The target was an IDEAL domain-containing protein from Bacillaceae: MIQHFIAKETFTHQIECFCPGNIHSTTLTINKMDILEVREQSFTFHNGWFVQAIINNHGCFYIALEDLDQYFYQGRLITTIDLELNLNYLQLQIDKALEKRDEELFLKSTKQLKESNALKMQIEHFINNEVGNYYSQ

The starting binder was a 119-residue nanobody (VHH): QLQLVESGGGLVQPGGSLRLSCEASGFTFGGRAMYWYRQAPGKQRELVAFIIIESLTYYADSVKGRFTISRDNAKNTVYLQMNSLRPEDTAIYYCAKIVRDDGINTEYWGKGTPVTVSS

This is the structural model for those sequences.
Amino acid sequence: MIQHFIAKETFTHQIECFCPGNIHSTTLTINKMDILEVREQSFTFHNGWFVQAIINNHGCFYIALEDLDQYFYQGRLITTIDLELNLNYLQLQIDKALEKRDEELFLKSTKQLKESNALKMQIEHFINNEVGNYYSQ
Amino acid sequence: QLQLVESGGGLVQPGGSLRLSCEASGFTFGGRAMYWYRQAPGKQRELVAFIIIESLTYYADSVKGRFTISRDNAKNTVYLQMNSLRPEDTAIYYCAKIVRDDGINTEYWGKGTPVTVSS
């Protein structure tokens, strides 16, 4: 199964070397707007599951499922489906702000809507281009 | 303290269905990765399925298309719907959580719920 995530913020990830003591581990900077593709290729190491990840259609590494899950739960990674749900929620907040004449809620919600829509467009554009490449197969 | 309690196991005929539940306590469960494992008599414990981010699931090849993992975050419960059961599915089924900190994995296991598939 191929799953795509987009980074909502810049953060660092420690890449596992699968070596004694993890002494050759390196740090990867994942930048805001980076696209992370998670593939079906997986294995276990010390009772942890690791999956193959590709960042921006380049740079392949393995990431622990627990790290991927934590980044998503922390709001650092998001999917197209979650972006759609967030956009719907923000539209409701905008409607509520207009109804109650709440300027603060309106300005906050419209700013967040613009940011979320930019993320959605970026990840959808990436996926559409990937379908034209053999990596998306 | 983190605790996992499985339920829903039992005796079922081949082709039957069971739904296992795993209720978690001692941590906020939402969005967190959860695992189902099983261990047949005399065999190594093996992964059956996991779920992260409610929508990202994995299944062992032996159960793909027959088993479905799901979660209810409001109840801190993960489920394993087992359909088209076969005698080789007979095992003790365990719910698990793996906590990863500084590259070190700590495993938390339930006591298990037995499943027997027999005529």

The site centred on a helical stretch of the target, where acidic E66, D67 and D69 lay among hydrophobic L65, L68 and F72, with W49 presented by a nearby strand. In the starting design, binder Y35, L47 and F50 gathered around target W49, binder I52 and I53 covered target L68 and F72, and binder K97 and R100 paired with acidic side chains. Residues are numbered sequentially along each chain, without an antibody numbering scheme. All structures and binding outcomes described here were computed rather than measured.

## Variant 1: E107D

Our model estimated that E107D, in CDR3, diminished binding relative to the starting design. E107 had rested against target N47 and hydrogen-bonded to it. Aspartate keeps the charge but is one methylene shorter, so it may have fallen short of N47, although the variant could not be placed reliably enough to tell.

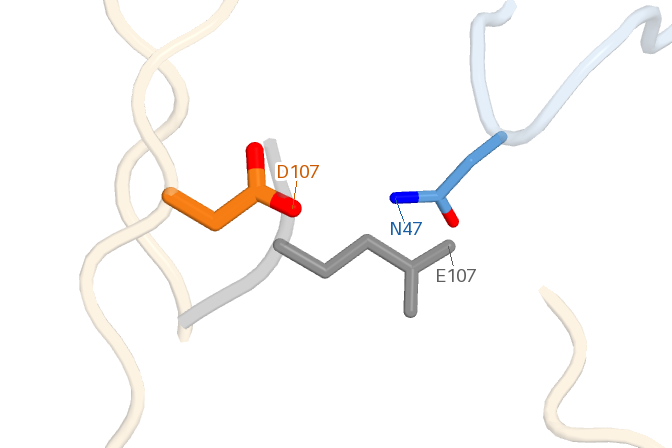
E107D beside target N47, with the old side chain in gray, the new one in orange and the target in blue. Each close-up shows one of several predicted models, with close polar atoms joined by dashes; some don't hold up in repeat predictions, and the text doesn't count them.

## Variant 2: I104V

I104V was predicted to have no appreciable effect on binding. Neither side chain made lasting contact with the target from this CDR3 position, so removing a methyl group plausibly mattered little. The starting design remained the incumbent, the best design so far.

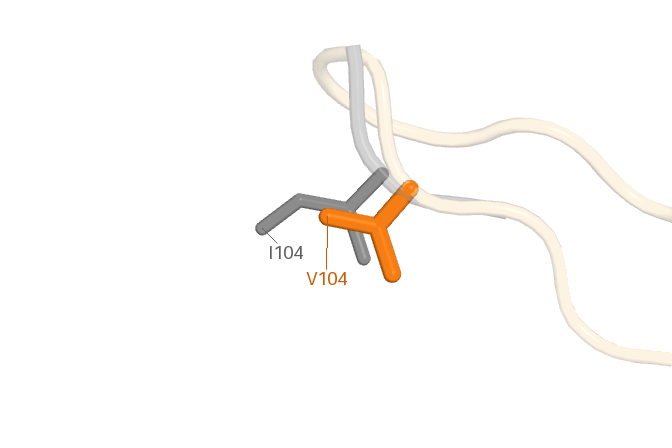
I104V, with no target residue near enough to be drawn.

## Variant 3: K97Y, I98L and R100K

The modelled complex bearing K97Y, I98L and R100K was likely looser than that of the incumbent. In CDR3, K97 had formed a salt bridge with target E66, I98 had leaned on the same glutamate, and R100 had paired with target E16 and D67. Losing a positive charge beside this acidic patch was a plausible cause, but the new geometry was uncertain and no single change could be blamed.

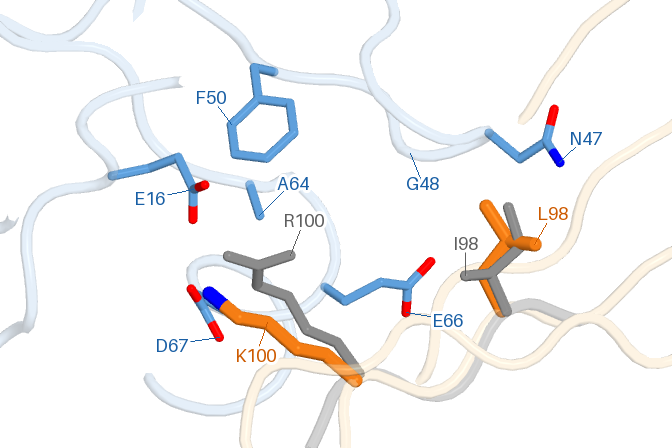
R100K and I98L laid onto the incumbent's pose, near target E16, A64, E66 and D67.

## Variant 4: A33N, T57M and Y58W

In the prediction, A33N, T57M and Y58W together appeared to leave binding about the same. In CDR1, A33 had only grazed target E66 and D69, whereas N33 made a backbone hydrogen bond to D69. Binder I53 also gained contacts with target L68 and D69. In CDR2, however, M57 and W58 lost the faint contacts of their predecessors. None of the changes was kept.

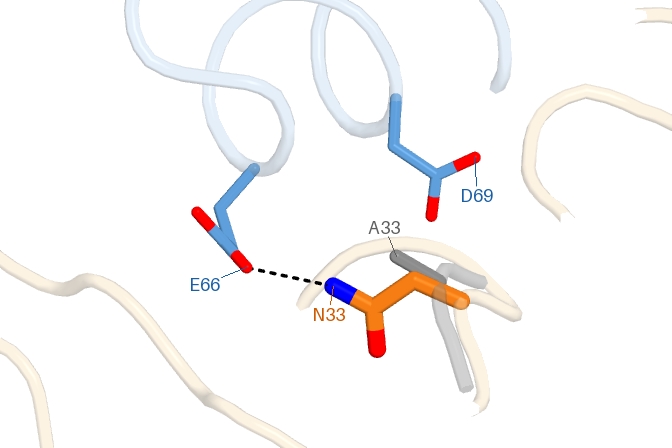
A33N beside target E66 and D69.

## Variant 5: I52L

Our model estimated that I52L, in CDR2, greatly boosted binding, and this variant became the incumbent. Both isomers lay against target L68 and D69, but the surrounding interface shifted. Binder R32 and S55 gained hydrogen bonds to target Q70 and Q3, respectively, and binder I53 moved from target F5 to Q3. Binder R100 lost its contact with target A64, and binder E107 its hydrogen bond to target N47. Leucine branches farther from the backbone than isoleucine, which may have let the loop settle better against the helix.

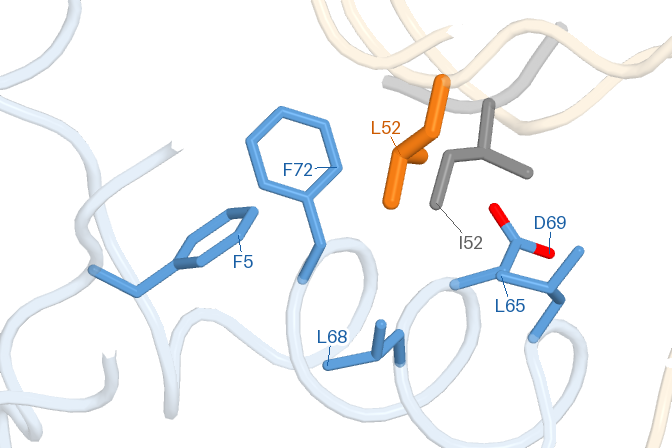
I52L among target F5, L65, L68, D69 and F72.

## Variant 6: A33H, L52R and Y58H

A33H, L52R and Y58H were together predicted to weaken binding severely. In the incumbent, A33 held target D69 through a backbone hydrogen bond, L52 covered target L68, and Y58 now spread over a patch including target W49, V51 and L65. No dependable arrangement emerged for the variant. Arginine may have suited the hydrophobic L68 poorly, although either histidine could also have contributed.

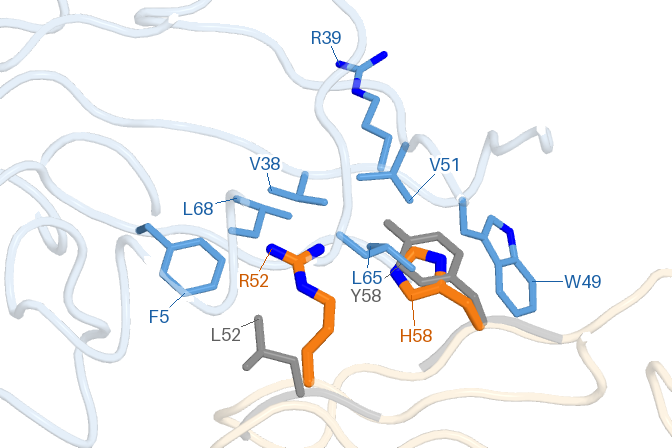
Y58H and L52R superimposed on the incumbent's pose, near target F5, W49, V51, L65 and L68.

## Variant 7: R32Y

With R32Y, the computed complex was likely far looser than with the incumbent. From CDR1, R32 had made a salt bridge to target D69, hydrogen-bonded to Q70 and lain against Y73. Tyrosine cannot supply that charge pairing, which may have been costly in this background, but its own contacts could not be established.

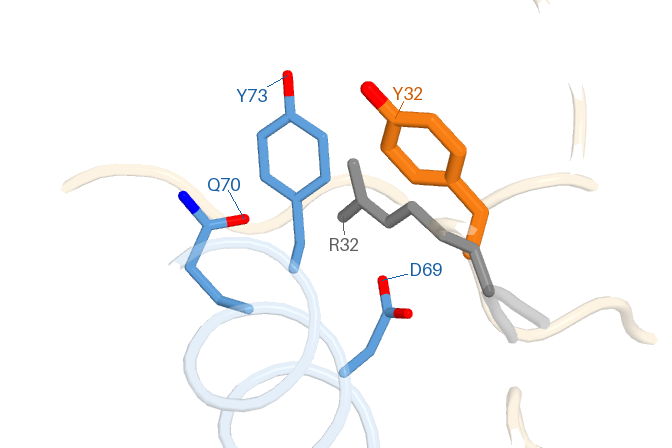
R32Y laid onto the incumbent's pose, beside target D69, Q70 and Y73.

## Variant 8: A33K, F50W and N105E

A33K, F50W and N105E appeared to impair predicted binding sharply. A33 had sat against target D69 and binder F50, in CDR2, against target W49 and L65, while N105 in CDR3 had no stable partner. Larger side chains at 33 and 50 may have crowded the interface, though the model offered no trustworthy structure to confirm this.

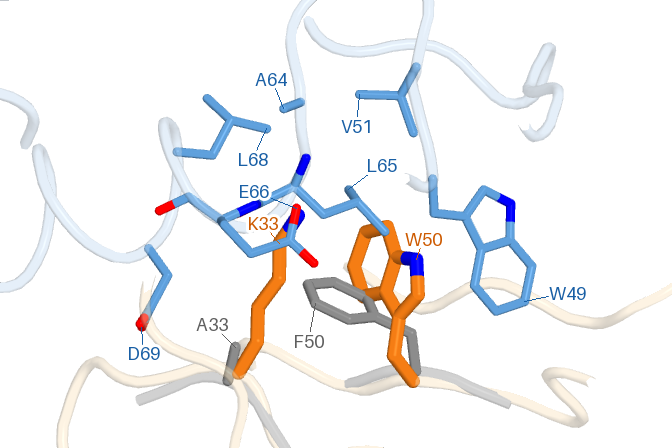
F50W and A33K overlaid on the incumbent's pose, near target W49, V51, L65, E66 and D69.

## Variant 9: Y35H, F50Y and R100F

Our model estimated that Y35H, F50Y and R100F greatly diminished binding. The changes touched every CDR: Y35 had hydrogen-bonded to target E66, F50 had covered target W49 and L65, and R100 had formed salt bridges with target E16 and D67. Phenylalanine cannot replace those bridges, but the variant's position was unresolved and the loss could not be divided among the changes.

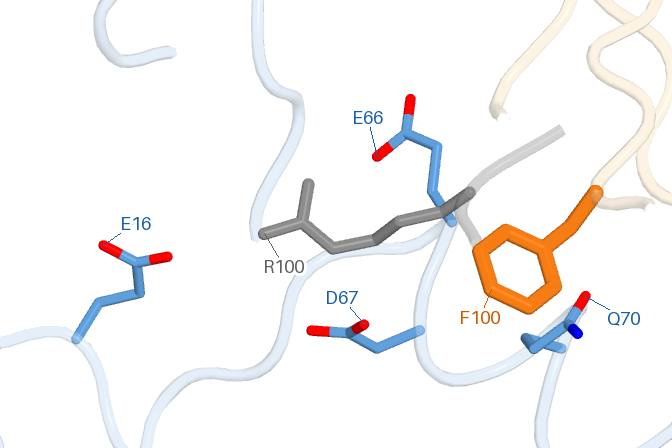
R100F laid onto the incumbent's pose, near target E16, E66, D67 and Q70.

## Variant 10: R32Y, A33L and Y58G

R32Y, A33L and Y58G were together predicted to improve binding, and all three passed into the new incumbent. Y32 exchanged the arginine's polar interactions for a backbone hydrogen bond to target D69 and aromatic packing against F72 and Y73. L33 kept the alanine's hold on D69 and extended to target L65 and E66. G58 surrendered the tyrosine's broad footprint, while binder Y35 gained contact with target W49 and L65, and binder L47 with target T44. Binder K97 lost a salt bridge to D69.

Since R32Y alone had fared very poorly, its effect evidently depended on the accompanying changes or was outweighed by them.

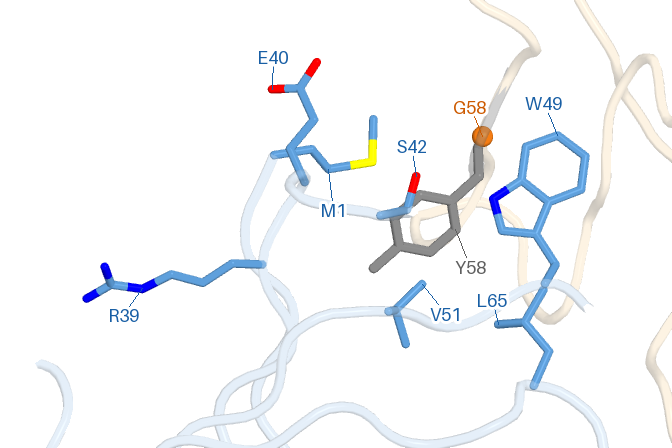
Y58G beside target M1, R39, E40, S42, W49, V51 and L65.

## Variant 11: L33A

The modelled complex bearing L33A was likely much looser than that of the new incumbent. Alanine retained the contacts with target D69 but no longer reached L65 or E66. Binder Y32 also slipped off target Y73, and the return of the salt bridge between binder K97 and D69 did not compensate. This reversion isolated L33 as an important contributor, probably because it filled space against the helix.

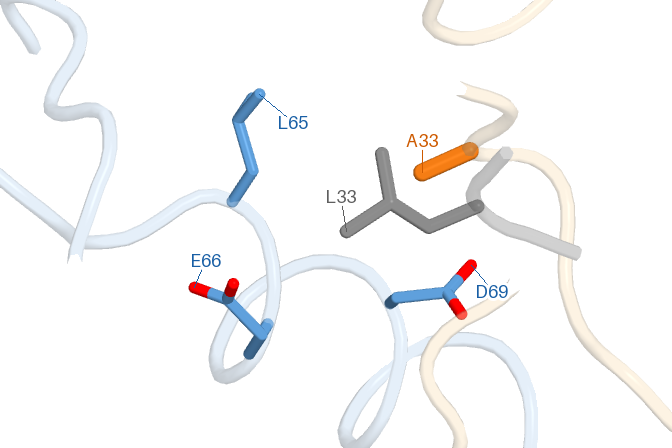
L33A beside target L65, E66 and D69.

## Variant 12: T57W

In the model, T57W appeared to impair binding to the target. The CDR2 threonine had merely brushed target M1, whereas tryptophan packed against it, and binder L52 lost contact with target F72. The bulky ring may have gained a peripheral contact at the expense of a more useful central one.

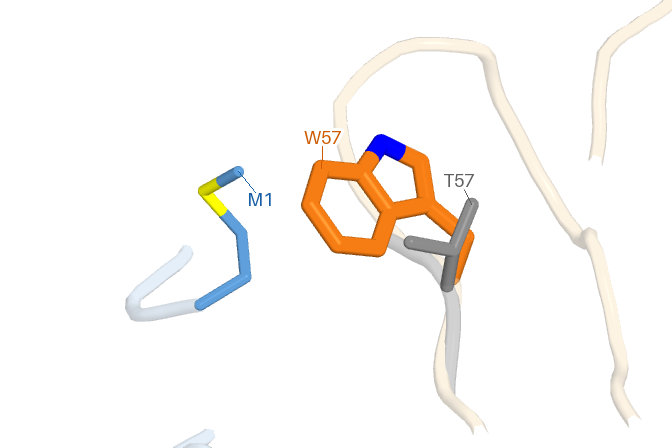
T57W beside target M1.

## Variant 13: G31A, Y32M and L52Y

Our model estimated that G31A, Y32M and L52Y diminished binding. In CDR1, A31 reached target F72, but M32 kept none of the tyrosine's contacts. Y52 stayed on target L68 and D69 and hydrogen-bonded to the latter, yet both it and binder I53 left F72. Binder L33 also lost its backbone bond to D69. New contacts elsewhere, with target F5, E40 and Q70, seemingly failed to offset the poorer coverage of F72 and Y73, though no change was tested alone.

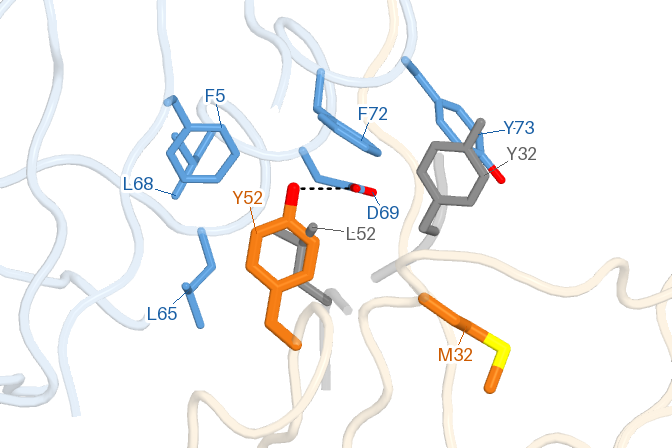
L52Y and Y32M among target F5, L65, L68, D69, F72 and Y73.

## Variant 14: Y35F, S55K and Y59S

Y35F, S55K and Y59S were predicted to have little net effect on binding, and the incumbent stood. F35 retained target L65 but lost W49 and E66, including the hydrogen bond. In CDR2, K55 gave up the serine's bond to target Q3, while position 59 skimmed W49 as before. The contacts did not explain why these losses were tolerated, but neither hydrogen bond seemed indispensable in this combination.

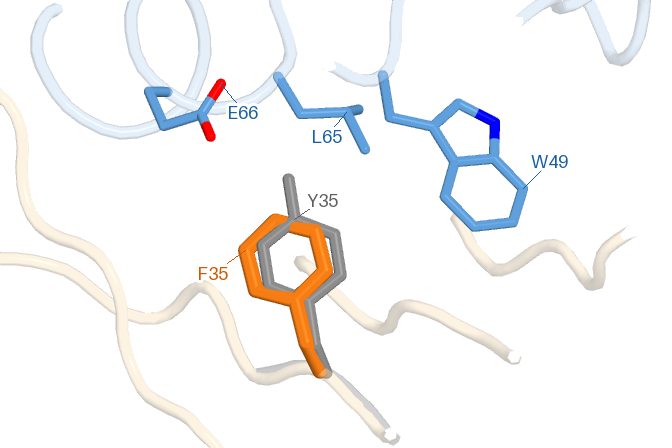
Y35F beside target W49, L65 and E66.

## Variant 15: L33Y

The predicted complex bearing L33Y was likely far looser than that of the incumbent. Leucine had fitted against target L65, E66 and D69, whereas the tyrosine variant found no well-defined placement. Taken with L33A, this suggested a space too large for alanine to fill and too confined for a rigid aromatic ring.

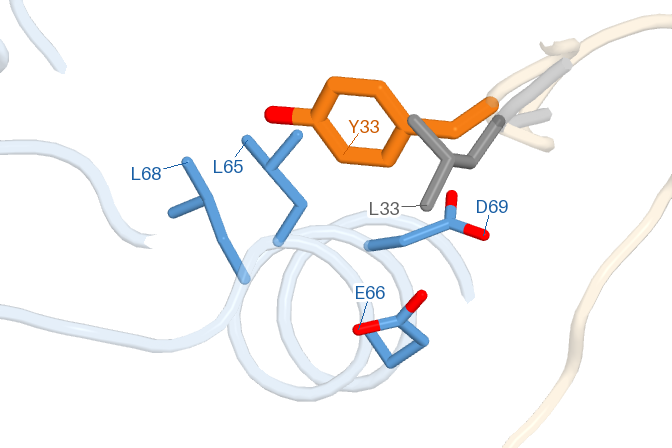
L33Y superimposed on the incumbent's pose, near target L65, E66, L68 and D69.

## Variant 16: R100Q

R100Q appeared to impair modelled binding severely. Arginine had lain along target E66 and D67 and formed a salt bridge with D67. The shorter, neutral glutamine made only glancing contact, and binder I98 also came away from E66. Charge and reach at position 100 therefore probably helped to anchor CDR3.

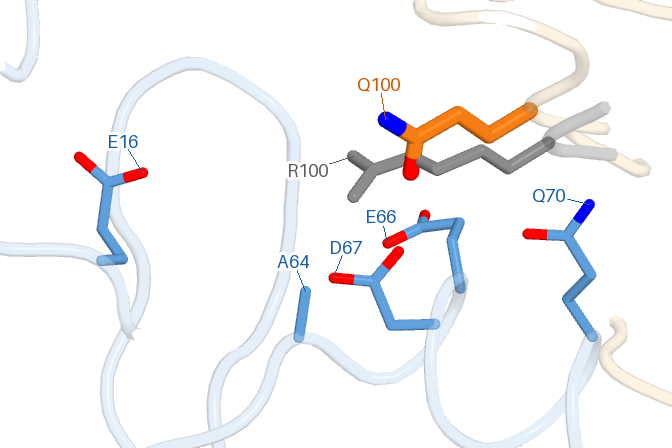
R100Q near target E16, A64, E66, D67 and Q70.

## Variant 17: L52I

Our model estimated that L52I diminished binding. Isoleucine kept target D69 but lost L68 and F72, and binder I53, L56 and R100 lost packing against target Q3, V38 and D67, respectively. Leucine was thus preferred in both backgrounds examined, which pointed to shape, since the isomers are alike in size and hydrophobicity.

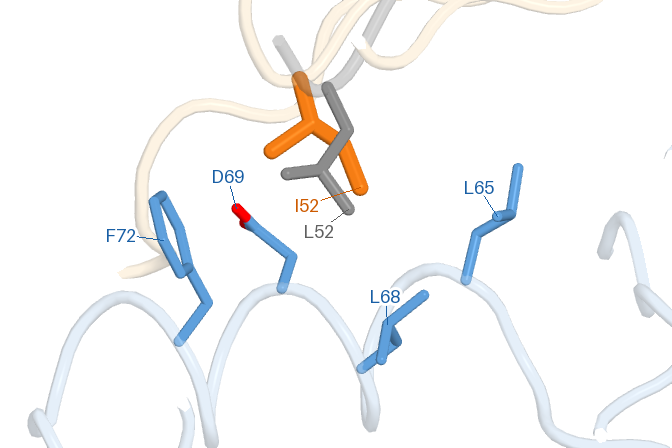
L52I among target L65, L68, D69 and F72.

## The resulting design

The best design overall was variant 10, which carried R32Y, A33L, I52L and Y58G and was predicted to bind far better than the start, with a confidently modelled interface.

Its sequence was: QLQLVESGGGLVQPGGSLRLSCEASGFTFGGYLMYWYRQAPGKQRELVAFILIESLTGYADSVKGRFTISRDNAKNTVYLQMNSLRPEDTAIYYCAKIVRDDGINTEYWGKGTPVTVSS

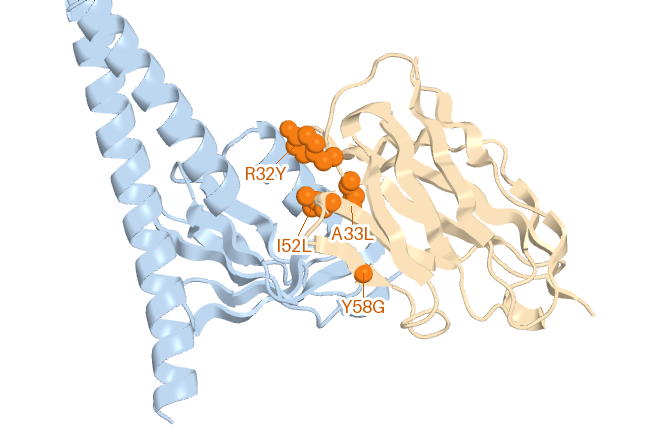
The whole final complex, with the target in pale blue, the binder in pale orange and the side chains that differ from the start as orange spheres.

The predictions favored a binder that combined closely fitted hydrophobic packing on the target helix with a positive charge beside its acidic residues. The clearest evidence supported leucine at binder position 33, against target L65, E66 and D69; leucine at 52, against target L68, D69 and F72; and arginine at 100, paired with target D67. Aromatic residues at binder positions 35 and 50 covered target W49 and L65, although neither was varied alone. Tyrosine at 32, against target F72 and Y73, was favored only in company with binder L33 and G58, and the glycine's own contribution remained uncertain.

The predictions disfavored alanine or tyrosine in place of binder L33, β-branched isoleucine at 52, neutral glutamine at 100, bulky tryptophan at 57 and, in the starting design, the shorter aspartate at 107. They tolerated valine at 104 and the combined changes at 35, 55 and 59. Above all, they favored medium-sized aliphatic side chains shaped to the helix at 33 and 52, together with a long, positively charged side chain at 100.